Minibinder variants against an anticodon-binding domain-containing protein

Target sequence: MRKGKKAMFPLWLSPTQIRLIPVSEHFVDYAWEILDKIEEADIRVDLDDRDISMGKKIREAEKEWIPYIAVIGKEEKETGELAVRIRETGGRNNMGLDELIAEINEKTMGLPKKPLPLPKMLSKRAKFV

Starting binder: DIIKVLKSKEFQKAIKNFNERVKALKKYVKKNGYSEEDYKIFKEILFKSLIQQFLYELQKILQ

Structure prediction before any mutation:
């Protein structure tokens, strides 16, 4: 990585901008509700609904250089906030949904917006060996 | 069916978007001083997304 910083896409070029990671299958329906709201804001979002550990979901999202990883568990559902991992800063922040959307919209203002024409649920995508 | 996907409107749009992203990525990589090794990884991530889009279109046809 150059000069000690993680390599990262400029946000407007990243295939996925937000990856939603429910901690277990019990939170997938709630994560889907969050996904719908994010899509309404023209932000490229998907949801890791696979039956694998939360740790593996996070590691794979980081290998894809996903700029915002939002973890959704019991506390997040109860409070309405998201536990967000941010690639640019390396930090973890609790953020409201509107706050996350506003941050992404600010960083992509005036730049092209393209859809992500893939299944939103990762379980529906092709698997590589 | 592979040829049908390759000629489809949906996949041709995916190729166009991929090419536009690679072009913009070249400028970004140069401006920010990324190495050729970094640039290869950037392209690999974009290309994997393109392959997933191809497989998605193929799935629609086979279903």
């Amino acid at each position: 990585m150059r000069k000690g910083k993680k390599a990262m896409f400029p946000l407007w070029l990243s295939p996925t901008q937000i990856r939603l990671i429910p901690v277990s299958e019990h939170f997938v329906d709630y994560a889907w509700e969050i996904l719908d709201k994010i899509e309404e804001a023209d932000i490229r979002v998907d949801l890791d609904d696979r039956d694998i550990s939360m740790g593996k979901k996070i590691r794979e999202a980081e290998k894809e250089w996903i700029p915002y990883i939002a973890v959704i568990g019991k506390e997040e559902k109860e409070t309405g906030e998201l536990a967000v991992r941010i690639r640019e800063t390396g930090g973890r922040n609790n953020m409201g949904l509107d706050e996350l959307i506003a941050e992404i919209n600010e960083k992509t203002m005036g730049l092209p917006k393209k859809p992500l024409p893939l299944p939103k649920m990762l379980s529906k995508r092709a698997k590589f060996v | 069916d592979i040829i049908k996907v390759l000629k489809s409107k949906e996949f041709q749009k995916a190729i166009k978007n991929f090419n536009e992203r690679v072009k913009a990525l070249k400028k970004y990589v140069k401006k920010n001083g990324y190495s050729e090794e970094d640039y290869k990884i950037f392209k690999e991530i974009l290309f994997k997304s393109l392959i997933q889009q191809f497989l998605y279109e193929l799935q629609k046809i086979l279903q």

The structures and effects reported here were computed by a structural model and remain plausible but untested predictions.

1. The first variant was Gly33Glu/Leu46Trp/Lys48Ile. Leu46, on the binder's third helix, had rested against target Phe9 and Pro15, while Gly33 and Lys48 had no lasting contact with the target. Predicted affinity decreased sharply, and the model could not place the binder reliably. Tryptophan may have been too bulky for the leucine's site, but the other swaps could also have contributed. The starting design remained the incumbent.

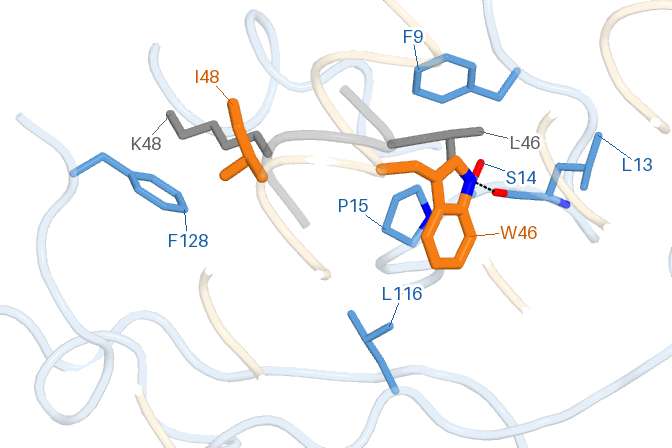
Leu46Trp and Lys48Ile near target Phe9, Leu13, Pro15 and Phe128, with old side chains gray, new ones orange and target residues blue. Throughout, dashed lines are the polar contacts of just the one model drawn; the text follows the consensus of the predictions, so the two can differ.

2. Glu20Gln/Tyr34Ala/Phe42Tyr changed residues in the binder's second helix, the following loop and the third helix. Glu20 had formed a salt bridge with target Lys114, Tyr34 had hydrogen-bonded to target Arg2 and touched Ala7, and Phe42 had lain against target Met8, Phe9 and Trp65. By the model, this variant was far less likely to bind, and no dependable arrangement emerged. Losing a charge pair and an aromatic ring while adding a hydroxyl beside hydrophobic residues could each have been costly.

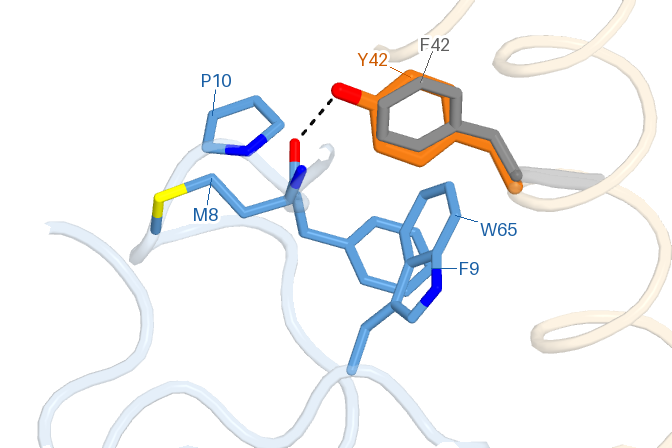
Phe42Tyr beside target Met8, Phe9, Pro10 and Trp65.

3. Ile41Glu replaced a third-helix residue that leaned on target Trp65. Predicted affinity was essentially unchanged, and the swap was not kept. Glutamate still touched Trp65, while binder Arg21 gained a hydrogen bond to the backbone of target Leu13 and binder Phe42 reached target Ala7. The glutamate's methylene groups may have supplied enough of isoleucine's nonpolar contact.

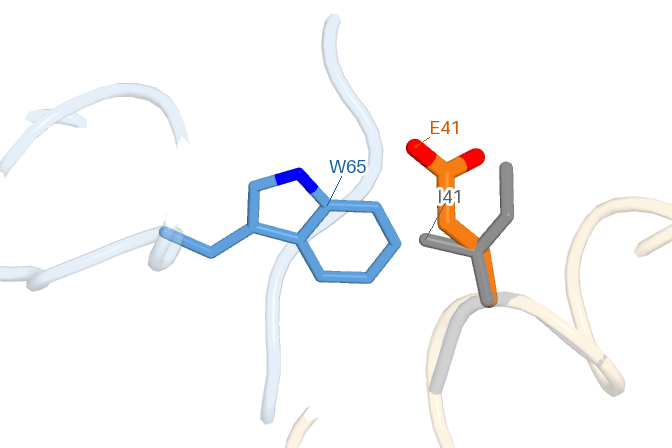
Ile41Glu next to target Trp65.

4. Phe42Arg/Leu46Val/Ser49Ala ran along one face of the binder's third helix. Phe42 had contacted target Met8, Phe9 and Trp65, Leu46 had met Phe9 and Pro15, and Ser49 had touched Pro15. The variant ranked far worse, with the binder's position left uncertain. Putting a charge into this largely nonpolar patch while trimming the neighboring side chains probably spoiled the fit, although no single swap could be blamed.

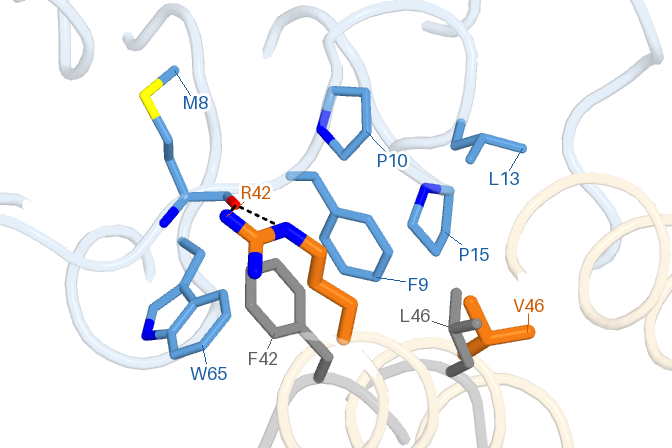
Phe42Arg and Leu46Val near target Met8, Phe9, Pro15 and Trp65.

5. Glu44Ser altered a third-helix position that made no persistent contact with the target. The variant ranked level with the incumbent and was set aside. Serine also stayed clear of the target, which probably explained the indifference. Binder Tyr34 lost its hydrogen bond to target Arg2 at no evident cost.

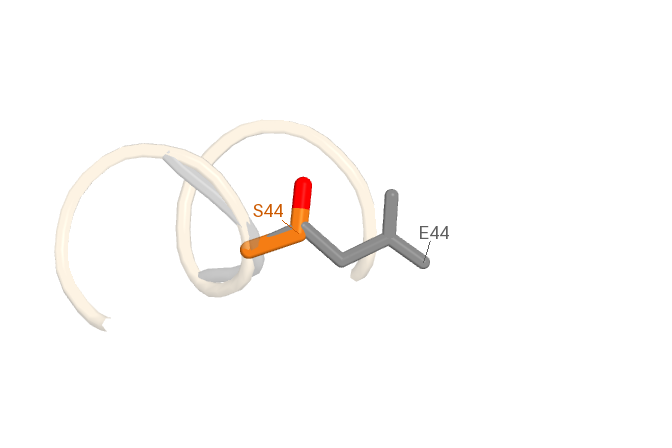
Glu44Ser on the binder, with no target residue near enough to be drawn.

6. Phe42Gly removed the binder ring that had sat against target Met8, Phe9 and Trp65. Predicted affinity increased, and this variant became the incumbent. Glycine only grazed Phe9 and Trp65, but the surrounding contacts shifted. Binder Tyr28 reached target Phe9, Asp38 reached target Ala7, and Arg21 hydrogen-bonded to the backbone of target Leu13. In exchange, binder Ala24 left target Leu13, Tyr28 lost its bond to the target's Met8 backbone, and Tyr34 no longer lay against target Arg2. The ring may have been crowding the site, so that removing it let the helices settle differently. That would fit the poor showing of the variants with tyrosine or arginine here, though both carried other swaps.

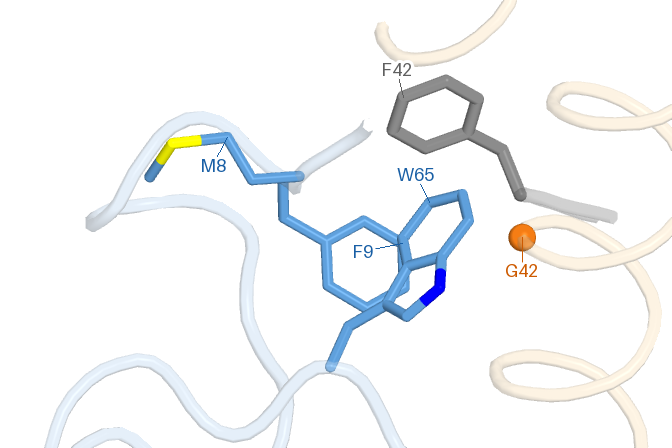
Phe42Gly beside target Met8, Phe9 and Trp65.

7. Tyr34Phe took the hydroxyl off a binder loop residue that, in the incumbent, touched target Ala7. Predicted affinity held steady, and tyrosine stayed. Phenylalanine lay along target Lys5, Lys6 and Ala7, suggesting that the ring alone was sufficient here and that its wider reach added little.

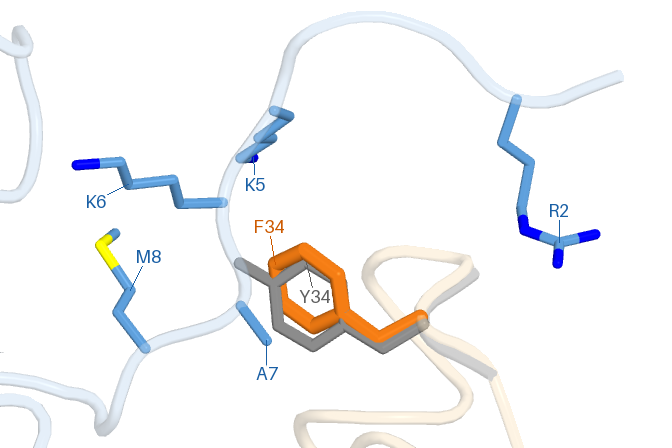
Tyr34Phe near target Arg2, Lys5, Lys6, Ala7 and Met8.

8. Ser49His enlarged a third-helix residue that had touched only target Pro15. The model made this variant more likely to bind, and it became the incumbent, carrying Gly42 with it. Histidine kept the Pro15 contact and extended to target Leu118, while binder Ala24 lost touch with target Trp12 and binder Leu46 with target Leu13. The imidazole ring probably filled space that serine was too short to occupy, spanning two nonpolar residues from distant parts of the target chain.

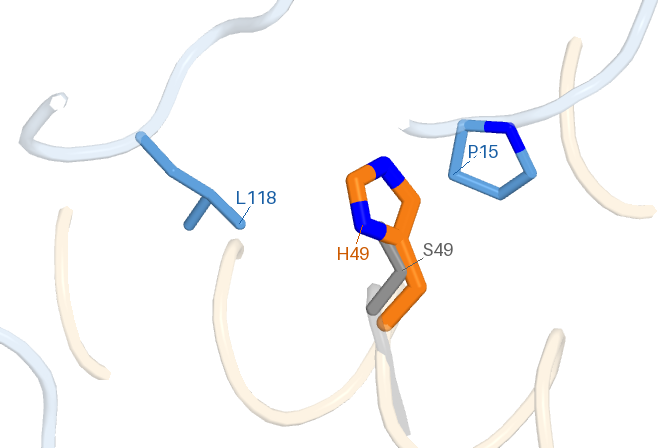
Ser49His with target Pro15 and Leu118.

9. Ile41Glu was tried on the new incumbent, where binder Ile41 still rested on target Trp65. The ranking did not move appreciably, and isoleucine was retained. This time glutamate both touched Trp65 and hydrogen-bonded to it. The bond may only have repaid the cost of drawing a carboxylate partly out of water.

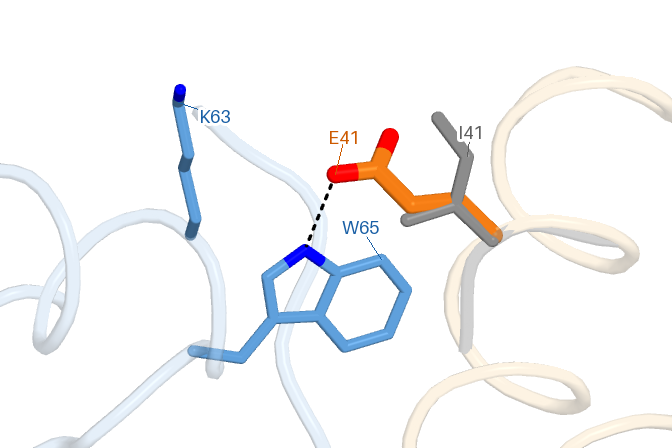
Ile41Glu near target Lys63 and Trp65.

10. Tyr34Phe was also repeated, with the binder's tyrosine now contacting target Lys6 and Ala7. By the model, the variant was about as likely to bind as the incumbent, and it was not adopted. Phenylalanine again stretched along target Lys5, Lys6 and Ala7, and the hydroxyl again appeared dispensable.

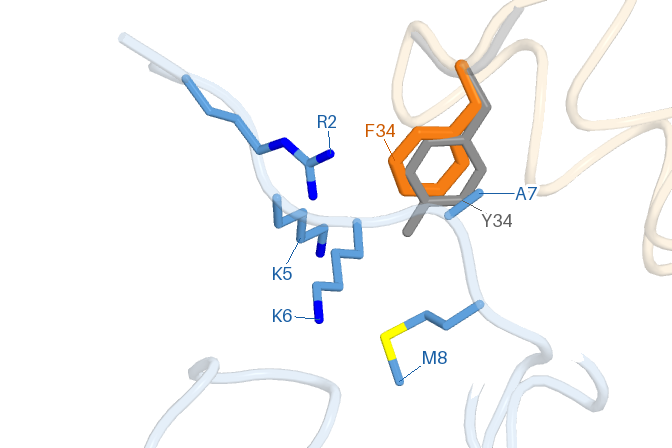
Tyr34Phe alongside target Arg2, Lys5, Lys6, Ala7 and Met8.

11. Gln52Phe replaced a third-helix glutamine that had touched target Leu118, Ala126 and Phe128 and hydrogen-bonded to the Ala126 backbone. Predicted affinity was lower, so the incumbent stood. Phenylalanine kept those neighbors and added target Arg125, but could not form the hydrogen bond. The extra nonpolar contact apparently did not compensate for depriving a backbone polar group of its partner.

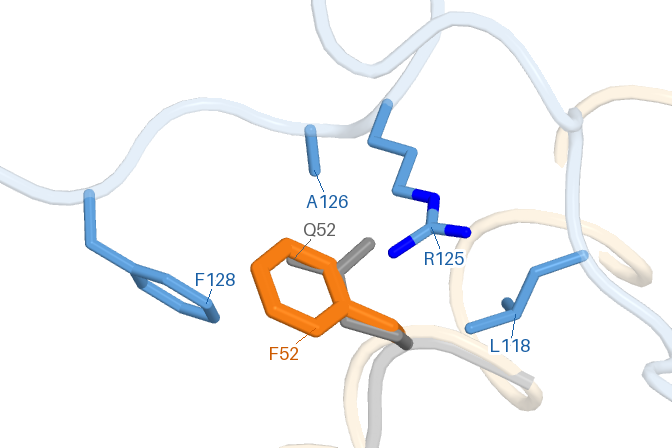
Gln52Phe among target Leu118, Arg125, Ala126 and Phe128.

12. Arg21Gln neutralized a residue on the binder's second helix. The arginine had touched target Leu13 and Pro15 and bonded to the Leu13 backbone, but it also sat near the like-charged target Arg44. Predicted affinity stayed about the same, and arginine was kept. Glutamine touched only Leu13, binder Ala24 regained Leu13, and binder Tyr28 lost contact with target Met8. Relief from charge repulsion may have offset the lost hydrogen bond.

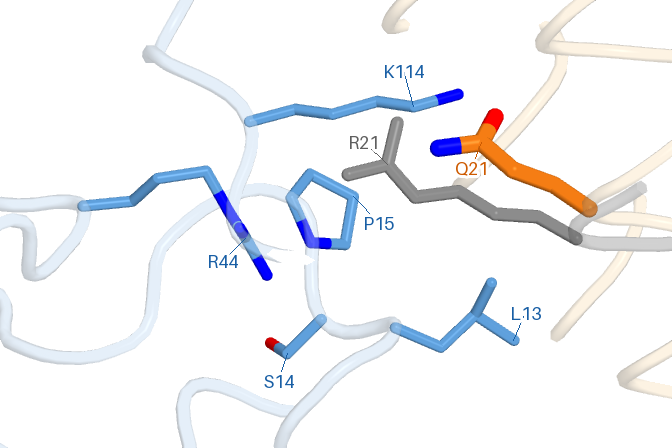
Arg21Gln near target Leu13, Pro15, Arg44 and Lys114.

13. Ile51Tyr/Gln53Met/Tyr56Arg reworked the later part of the binder's third helix. Ile51 had met target Phe128, Gln53 had met Pro117 and Leu118, and Tyr56 had covered Pro117, Leu118 and Pro119. The combination was expected to hurt and was dropped. Tyr51 and Met53 kept their predecessors' partners and binder Ala24 touched target Leu13, but Arg56 missed Pro117. Aromatic rings stack well on prolines, so losing Tyr56 was a plausible cause, though it was not tested alone.

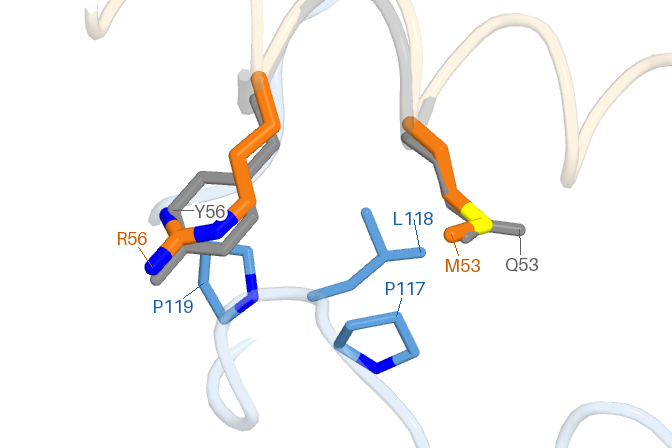
Tyr56Arg and Gln53Met against target Pro117, Leu118 and Pro119.

14. Glu20Pro/Arg21Phe/Leu46Thr involved the binder's second and third helices. Glu20 had paired with target Lys114, Arg21 had bonded to the target's Leu13 backbone and touched Pro15, and Leu46 had rested on target Phe9 and Pro15. The variant ranked worse than the incumbent. Pro20 made no stable contact, Thr46 only brushed Phe9, and Phe21 touched Phe9, Leu13 and Pro15 without the hydrogen bond. Binder Asn17 also lost its bond to Lys114, and binder Tyr28 left target Met8. Likely contributors included the unpartnered lysine, a proline within a helix and thinner nonpolar cover at position 46.

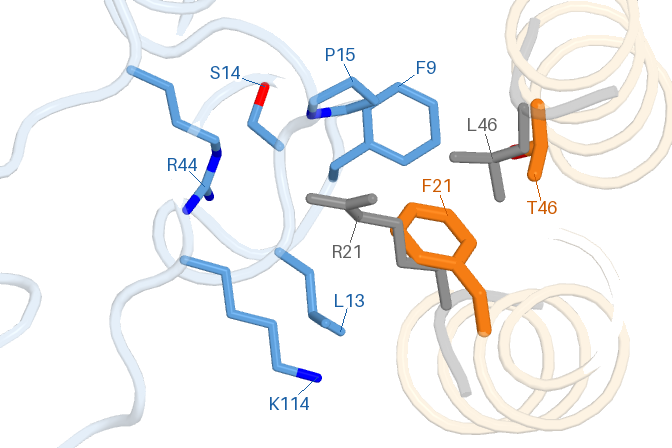
Arg21Phe and Leu46Thr near target Phe9, Leu13, Pro15 and Arg44.

15. The next variant was Asn17Asp/Asn32Met/Asp38Glu. On the binder's second helix, Asn17 had hydrogen-bonded to target Lys114 and Asn32 had no regular partner, while Asp38 on the third had touched target Ala7. Predicted affinity was higher, and all three swaps joined Gly42 and His49 in the incumbent. Asp17 formed a salt bridge with Lys114, and Glu38 formed one with target Arg2 while still touching Ala7. Met32 only skimmed Arg2. Binder Ala24 regained target Trp12, Tyr34 bonded to the target's Met8 backbone, and Tyr28 lost contact with Met8. The new charge pairs were the likeliest explanation, but their separate contributions were unknown.

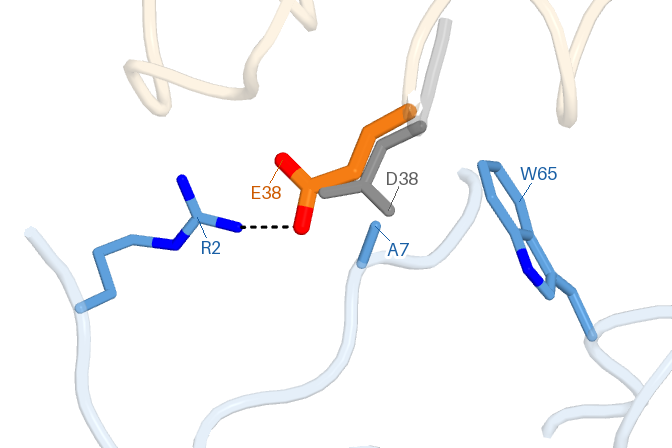
Asp38Glu near target Arg2, Ala7 and Trp65.

16. In Gly33Asp/Gln53His/Tyr56Met, the binder's loop glycine had lightly touched target Arg2, Gln53 had contacted target Pro117 and Leu118, and Tyr56 had spanned target Pro117, Leu118 and Pro119. Predicted affinity decreased, and the variant was discarded. Asp33 came only into faint contact with Arg2, His53 kept just Pro117, and Met56 shifted to target Pro119, Arg125 and Ala126. Both helix swaps thus gave up Leu118. Poorer cover of this proline-rich stretch may have been responsible, although losing a flexible loop glycine could also have mattered.

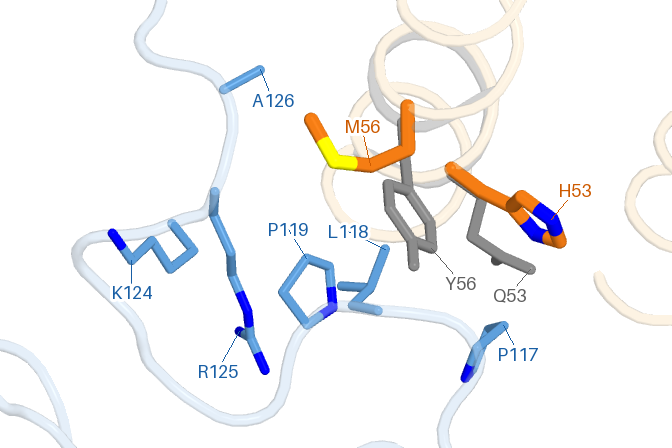
Tyr56Met and Gln53His near target Pro117, Leu118, Pro119, Arg125 and Ala126.

17. Ile41Glu was tested once more, replacing the binder isoleucine that still lay against target Trp65. Predicted affinity showed no clear change, and the incumbent was retained. Glutamate again touched Trp65 and hydrogen-bonded to it, suggesting that this site accepted either chemistry about equally.

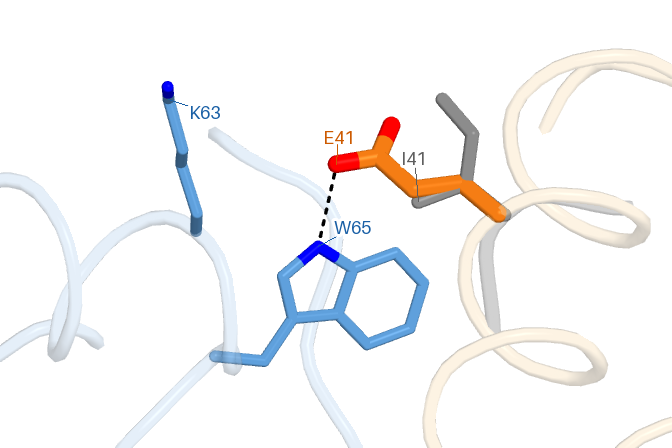
Ile41Glu beside target Lys63 and Trp65.

The best design overall was variant 15, carrying Asn17Asp/Asn32Met/Asp38Glu/Phe42Gly/Ser49His. It ranked far better than the starting binder, and its interface was modelled with confidence.

Final binder: DIIKVLKSKEFQKAIKDFNERVKALKKYVKKMGYSEEEYKIGKEILFKHLIQQFLYELQKILQ

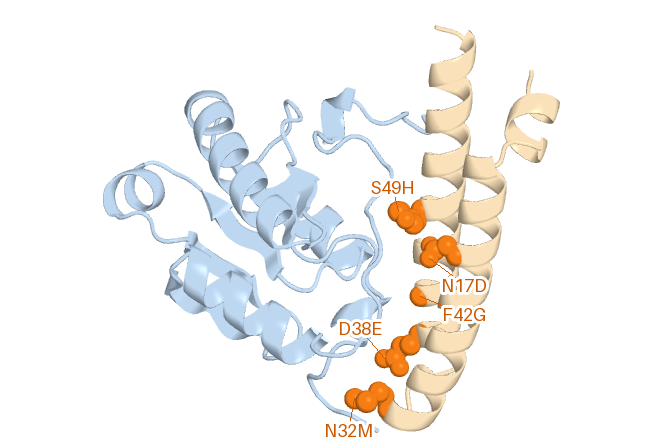
The whole final complex, with the target pale blue, the binder pale orange and side chains that differ from the start shown as orange spheres.

The predictions favored a largely nonpolar interface flanked by acidic binder residues. Binder Ala24, Leu25, Tyr28, Ile45 and Leu46 together covered target Phe9, Pro10, Trp12, Leu13, Pro15 and Trp65. Within that region, the model preferred glycine to phenylalanine at binder position 42, and preferred a histidine at 49, long enough to reach both target Pro15 and Leu118. Further along, binder Gln52 supplied a hydrogen bond to the target's Ala126 backbone, Ile51 and Leu55 met target Phe128, and Gln53 and Tyr56 covered the target's Pro117 to Pro119 stretch. At the flanks, the best design set Asp17 and Glu20 against target Lys114 and Glu38 against target Arg2. Binder positions 21, 34, 41 and 44 tolerated glutamine, phenylalanine, glutamate and serine, respectively, without predicted gain.

The predictions argued against bulk at binder position 42 and against trading the Gln52 hydrogen bond for a nonpolar ring. Replacing Glu20, Leu46, Gln53 or Tyr56 also looked risky, though that evidence came only from combined swaps.